Side-chain swaps in a minibinder against a DUF86 domain-containing protein

Target, a DUF86 domain-containing protein from Methanomicrobiales (possibly a single domain): MDTRDTRIRERILQKAEELIDRIEFIERHFSDAMLDDRILRKALYKEFQEAVEVITDICALSRRMLRSSAEDDYTNIDYLVDAKVLKPETGRDMKSANGLQNRLVHEYDGINDHTAYAAMQRLMPSMQKFIGEVLAWVGADRIIS

Starting minibinder, 63 residues: MRRRSSEEREARFLYYFQQGVEDYSEEYGLDYASRRLTSSGFIKLLRPFFPARDRRRRRRRRR

Folding the sequences together gives this model.
């Protein structure tokens, strides 16, 4: 692996660590109390938005490591599914998480807090799978020699 | 909120790596298993990223 690939991989690992930290923070505080606690709810929405930003950053970096130019978030995710970095279900869920992030940024875009709660609850386990799949892929490319 | 040592950080990565290997092996079968994804191999990959505890600042080379 050349110096460029080593640096991109290091950035992916740094981002993966940030993602783990944000997901664990969300999991530690995630409860239906957020439906009645605006401060808790805003904190969890923000951490979810930041987690999705890290996921899309990892996708772009991973695509660059595959010697392909990064594009928009959805296209990068699909590229990684096609390259077997991500499972198809994981890719679909990461696109759903990206869509939820965009709606959370615009609170008045028709999403209500009960719907956001249910979606975050469903998507968080898939974010953990995303981390595992990326780490397994990064490890496989290094170890096969 | 406590700070994580290099050993704790490595263990967290190893945990997620192992989950990913198990999930991929179950769904994709032998294709992932043939890549010899082992914990010891993954730790070797992490070594430049997570050096020994005293080397958290690994840029200063030596002075």

The site was a mostly helical target surface, with hydrophobic L13, I20, I131 and L135 bordered by acidic E17, D21 and E24, and K87 on a nearby loop. Binder helix 1 presented F13, Y16 and F17 to the hydrophobic patch and R9 and R12 to the acids, while helix 2 added F42, L45, L46 and F49. All structures and binding changes here were computed, not measured. Swaps always refer to the binder, and each variant was built on and compared with the best design so far.

With F13->L, predicted affinity was neither raised nor lowered. The phenylalanine had lain against target L13, E17, I20 and L135, whereas leucine reached only L135. The ring appeared dispensable, but the swap was not kept.

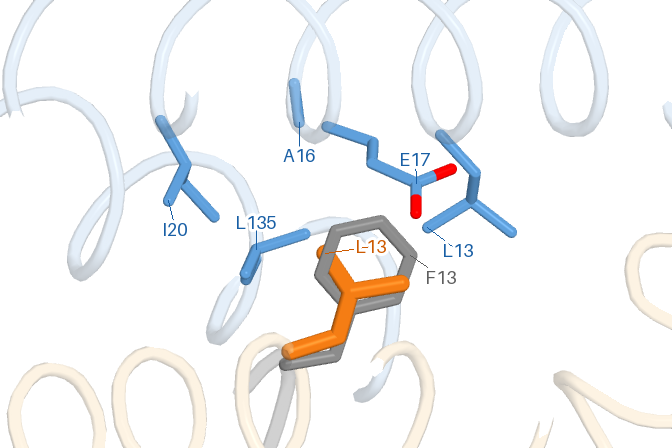
F13->L, with the old side chain in gray, the new in orange, and target L13, A16, E17, I20 and L135 in blue. These views use one predicted model apiece and draw its polar contacts as dashes; only those that persist from model to model count as bonds in the text.

The combination F13->Y, G20->Q and E27->W seemed to hurt predicted binding. The binder could not be placed reliably, so contacts offered no explanation. A hydroxyl in the hydrophobic patch, or crowding where glycine had skimmed target G132, E133 and A136, may have contributed.

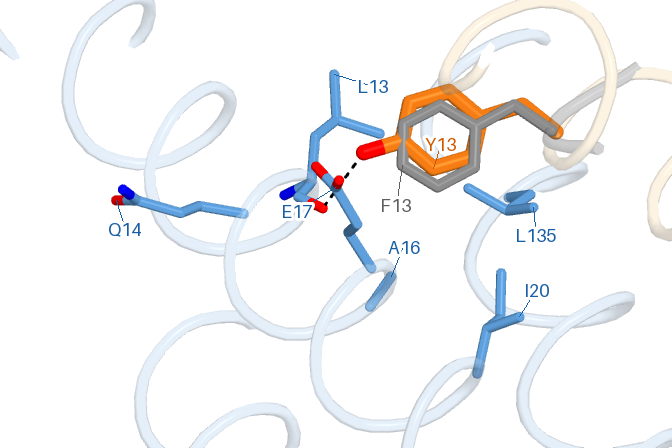
F13->Y among target L13, E17, I20 and L135.

For E27->S, the computed effect was inconsequential, and the starting design stood. A salt bridge from helix 1 to target K87 became a hydrogen bond, suggesting that a neutral polar partner sufficed for this lysine.

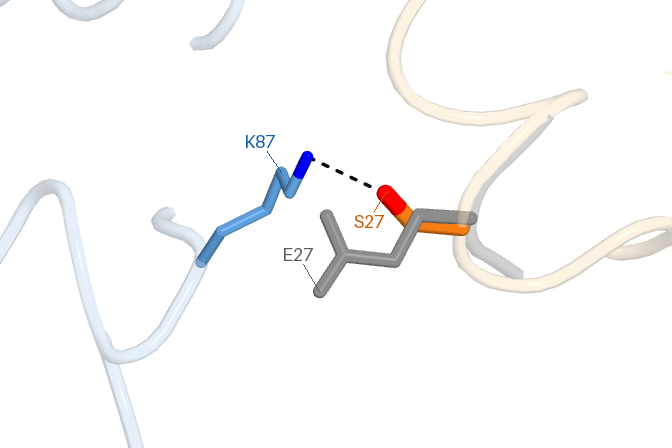
E27->S beside target K87.

With R9->F, Y24->F and E27->R, predicted affinity fell, and no dependable complex emerged. The swaps removed the charge paired with target E17, deleted a hydroxyl near the backbone of target K84 and V85, and brought a positive charge toward target K87. Any of these could have mattered.

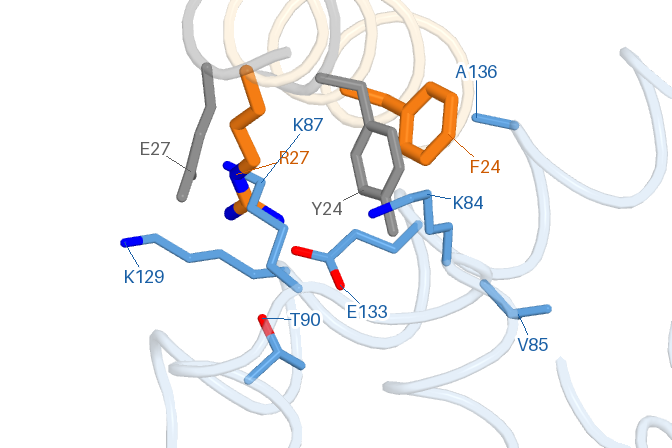
Y24->F and E27->R, overlaid on the earlier pose, with target K84, V85, K87 and E133.

Together, R4->Y, G20->W and E27->Q appeared to weaken modelled binding, leaving the binder's position uncertain. Tyrosine could not replace the salt bridge from binder loop residue R4 to target D21, and tryptophan may have been too large for the space beside target G132.

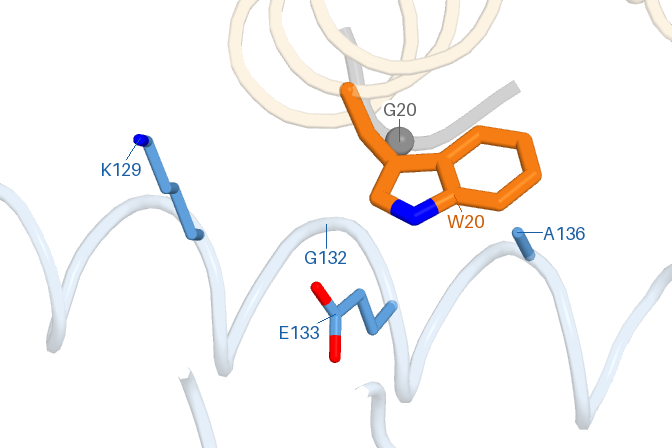
G20->W near target K129, G132, E133 and A136.

The R12->K, F13->Y and L45->R variant was predicted to be detrimental and gave no trustworthy arrangement. F13->Y had now featured in both this and an earlier loss, though never alone. Arginine at binder position 45 might also have been repelled by target R9 and R142.

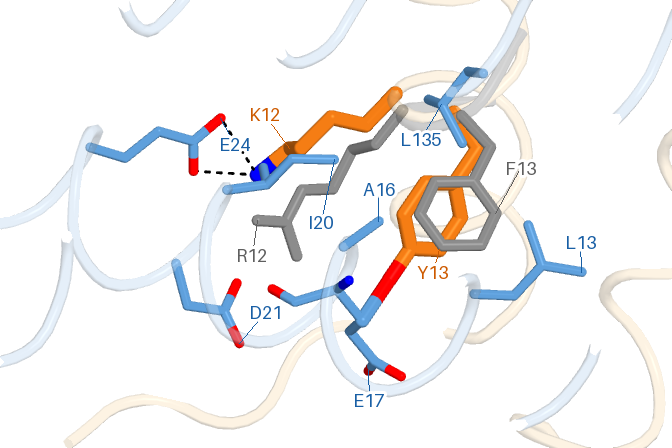
F13->Y and R12->K with target L13, E17, I20, D21 and E24.

With R12->E, D23->Y and L37->I, expected affinity dropped. The binding geometry was unresolved, but charge reversal was a plausible cause, since binder R12 had formed salt bridges with target D21 and E24, which would repel glutamate.

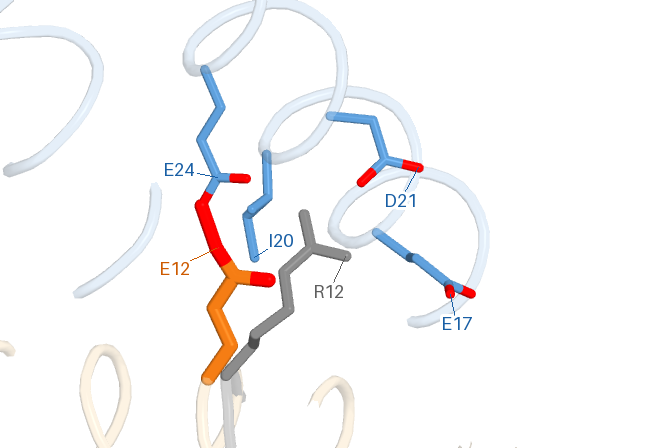
R12->E near target E17, I20, D21 and E24.

The swap F49->Y in helix 2 seemed to help predicted binding and was carried forward. Tyrosine kept the ring's contacts with target E10 and L13, added packing against Q14, and hydrogen-bonded to E17 and the Q14 backbone. A ring with a polar tip probably suited this boundary between hydrophobic and acidic surface.

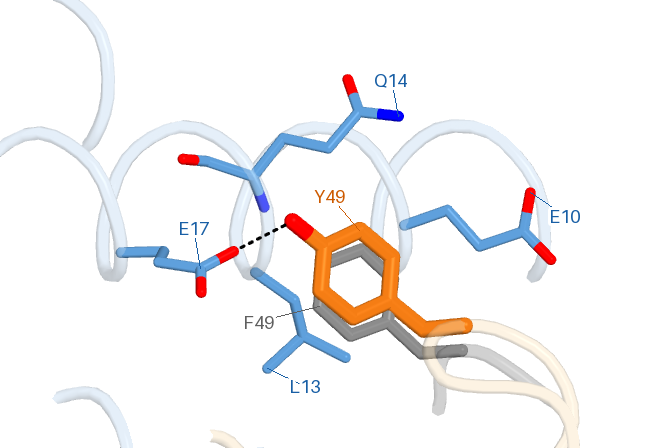
F49->Y with target E10, L13, Q14 and E17.

For R4->E, Y16->I and F17->Y, the computed effect was strongly detrimental, with no reliable binding mode. Possible causes included repulsion from target D21 and E24, loss of the ring covering target I20 and I131, and a new hydroxyl against nonpolar target L135 and A136.

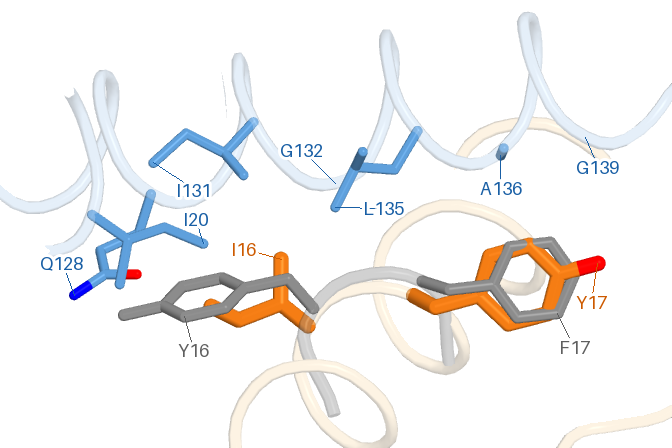
Y16->I and F17->Y with target I20, I131, L135 and A136.

With F13->L, T38->I and K44->E, predicted affinity rose greatly, and all three swaps were kept. In helix 2, threonine had made no lasting contact, whereas isoleucine rested on target G139, A140 and I143. Binder E44 only grazed target R142, although their charges were complementary, and binder L13 retained target E17 and L135. Because F13->L alone had been neutral earlier, the added hydrophobic packing of I38 was a likely contributor, but it was not isolated.

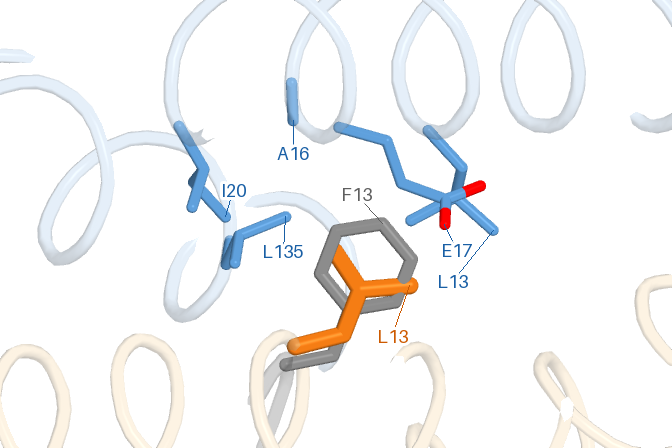
F13->L among target L13, A16, E17, I20 and L135.

The swap Y24->R in helix 1 seemed to hurt modelled binding severely. Arginine preserved the hydrogen bonds to the backbone of target K84 and V85 but lost the ring's packing against E133 and A136. Elsewhere, binder R12 lost its salt bridge to target D21. The hydrogen bonds alone were apparently not enough at this position.

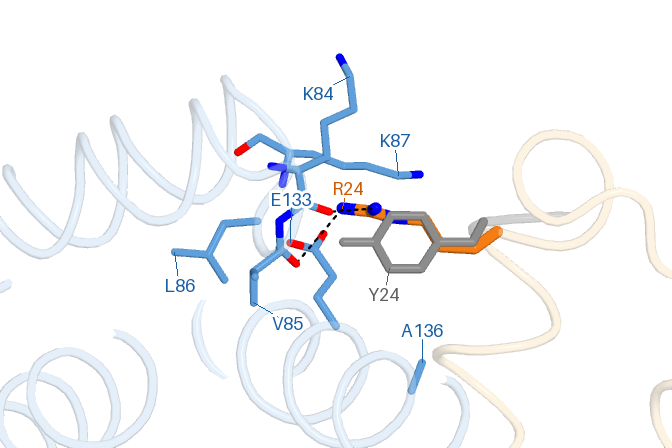
Y24->R with target K84, V85, K87, E133 and A136.

The Y16->F, L37->A and R56->K variant was predicted to be highly detrimental and could not be positioned with confidence. The earlier contacts did not explain this: binder L37 had only brushed target I143, binder R56 had no stable partner, and position 16 kept its ring.

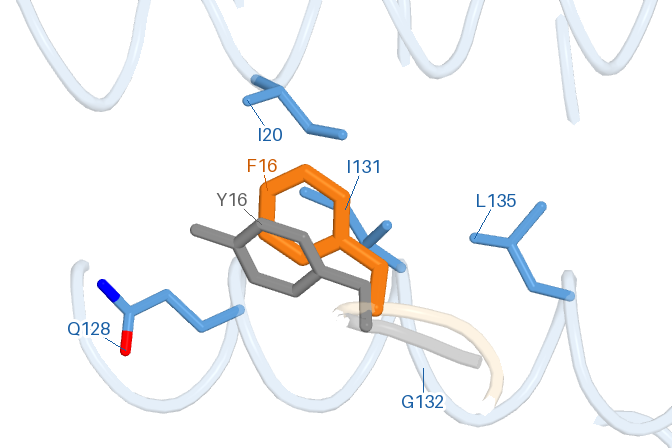
Y16->F, overlaid on the earlier pose, with target I20, Q128 and I131.

With Y16->F, E27->S and G41->N, expected affinity increased, and this became the best design so far. Binder F16 covered target I20, Q128 and I131 as tyrosine had, and binder S27 hydrogen-bonded to target K87. Where glycine had hardly reached the target, N41 hydrogen-bonded to the backbone of target G139 and leaned on I143. This may have anchored helix 2, although the swaps shared the credit. The result also pointed toward L37->A or R56->K as the source of the preceding loss.

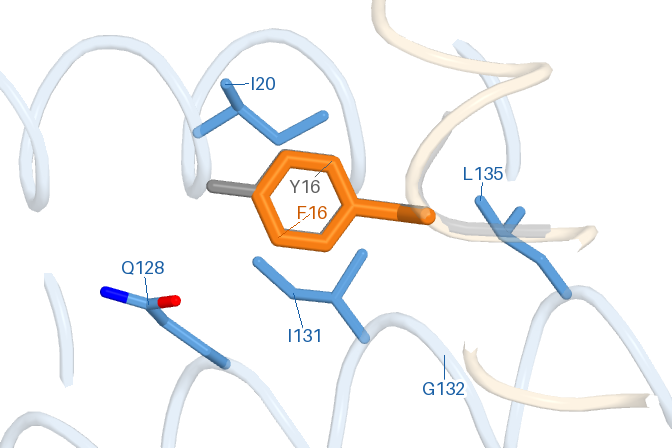
Y16->F with target I20, Q128, I131, G132 and L135.

The swap F17->W appeared to weaken predicted binding sharply. Tryptophan kept contact with target L135 but lost A136, and binder I38 and N41 both lost their hold on target G139. The larger ring probably fitted poorly and disturbed the seating of helix 2.

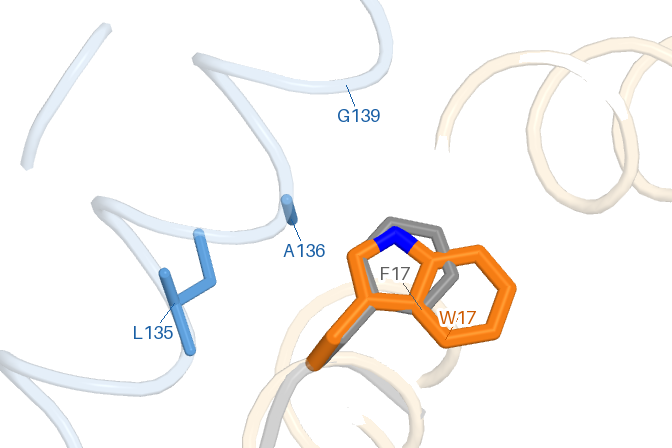
F17->W with target L135, A136 and G139.

For R9->D, F17->L and N41->L, the computed effect was very unfavorable, and the complex was ill defined. Aspartate would face acidic target E17, leucine might cover target L135 and A136 less fully, and binder position 41 would lose its hydrogen-bonding amide. These effects could not be separated.

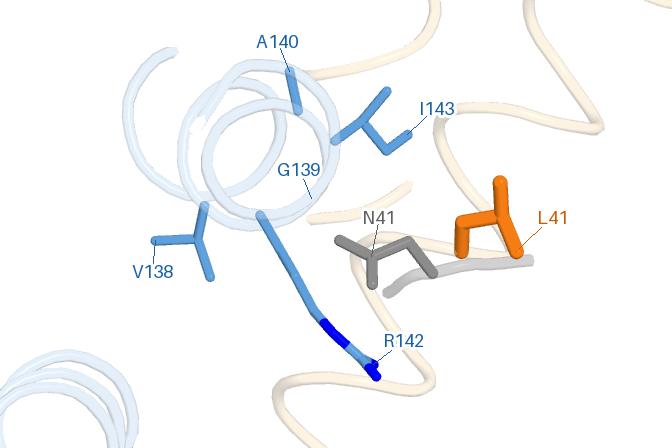
N41->L, overlaid on the earlier pose, with target G139, R142 and I143.

With R12->V, F42->M and R56->D, predicted affinity fell steeply, and no convincing placement was found. Valine could not form salt bridges with target D21 and E24, and flexible methionine may have been a poor substitute for a ring seated against target L13, L135, V138 and G139.

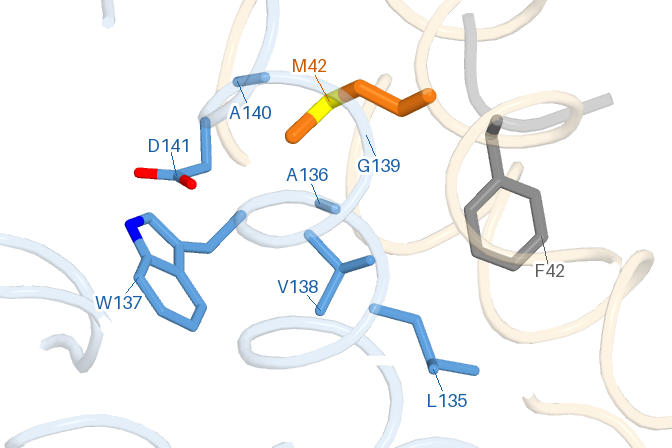
F42->M, overlaid on the earlier pose, with target L135, V138 and G139.

The combination R3->K, L45->V and A52->M seemed not to matter for modelled binding and was not kept. Binder loop positions 3 and 52 had no persistent contacts before or after. Valine preserved leucine's packing against target R9 and V138 and also reached R142.

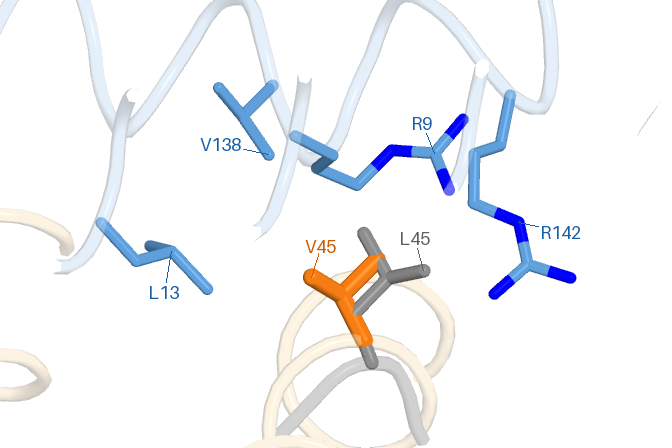
L45->V with target R9, L13, V138 and R142.

For D23->S in helix 1, the predicted effect was negligible, and aspartate was retained. Serine exchanged a salt bridge to target K87 for hydrogen bonds and removed a negative charge close to target E133. The lost attraction and relieved repulsion may have cancelled.

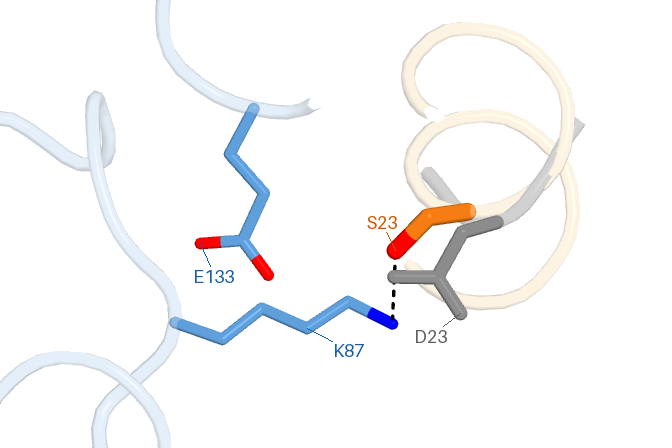
D23->S with target K87 and E133.

With L45->V alone, expected affinity was essentially unchanged, and leucine stayed. Both side chains lay against target R9 and V138, suggesting that the smaller aliphatic group was sufficient.

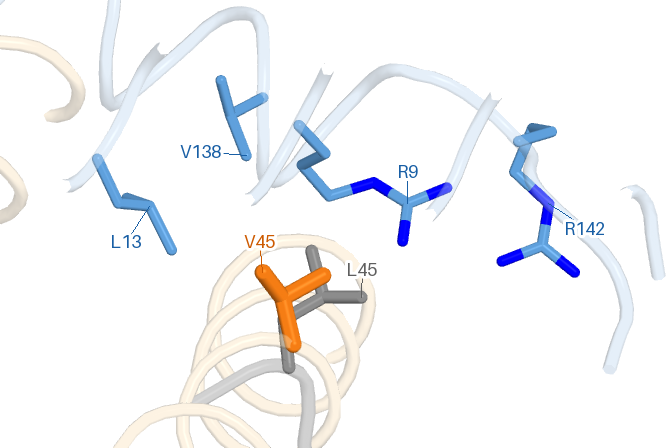
L45->V beside target R9, L13, V138 and R142.

The best design overall carried F13->L, Y16->F, E27->S, T38->I, G41->N, K44->E and F49->Y. It was predicted to bind far better than the starting design, with a confidently modelled interface.

Final sequence: MRRRSSEEREARLLYFFQQGVEDYSESYGLDYASRRLISSNFIELLRPYFPARDRRRRRRRRR

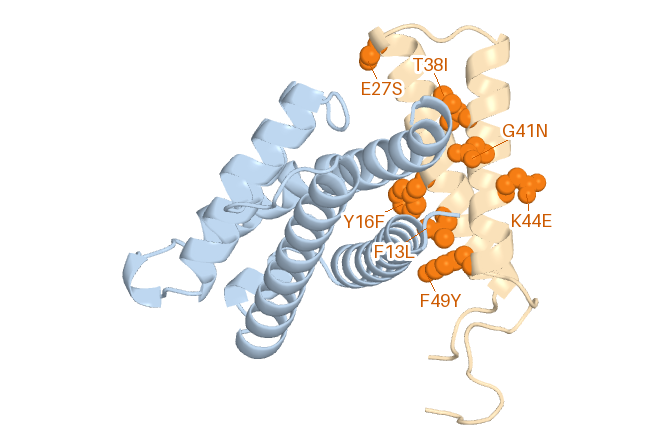
The final complex, with the target in pale blue, the binder in pale orange, and side chains that differ from the start as orange spheres.

Overall, the predictions favored a hydrophobic center with polar partners at its edges. Binder L13, F16, F17, F42 and L46 covered the patch around target L13, I20, I131 and L135, while binder R4, R9 and R12 paired with target E17, D21 and E24. The clearest single preference was for tyrosine at binder position 49, which both packed and hydrogen-bonded. Hydrophobic I38 and hydrogen-bonding N41 extended the binder's hold near target G139 and I143, though each arrived with other swaps. Binder positions 13 and 45 accepted smaller aliphatic residues, and 23 and 27 accepted serine opposite target K87. The predictions argued directly against tryptophan at binder position 17 and arginine at 24. On the weaker evidence of combined swaps, they also disfavored replacing the binder arginines that faced the acids, or placing tyrosine at 13, bulk at 20 or alanine at 37.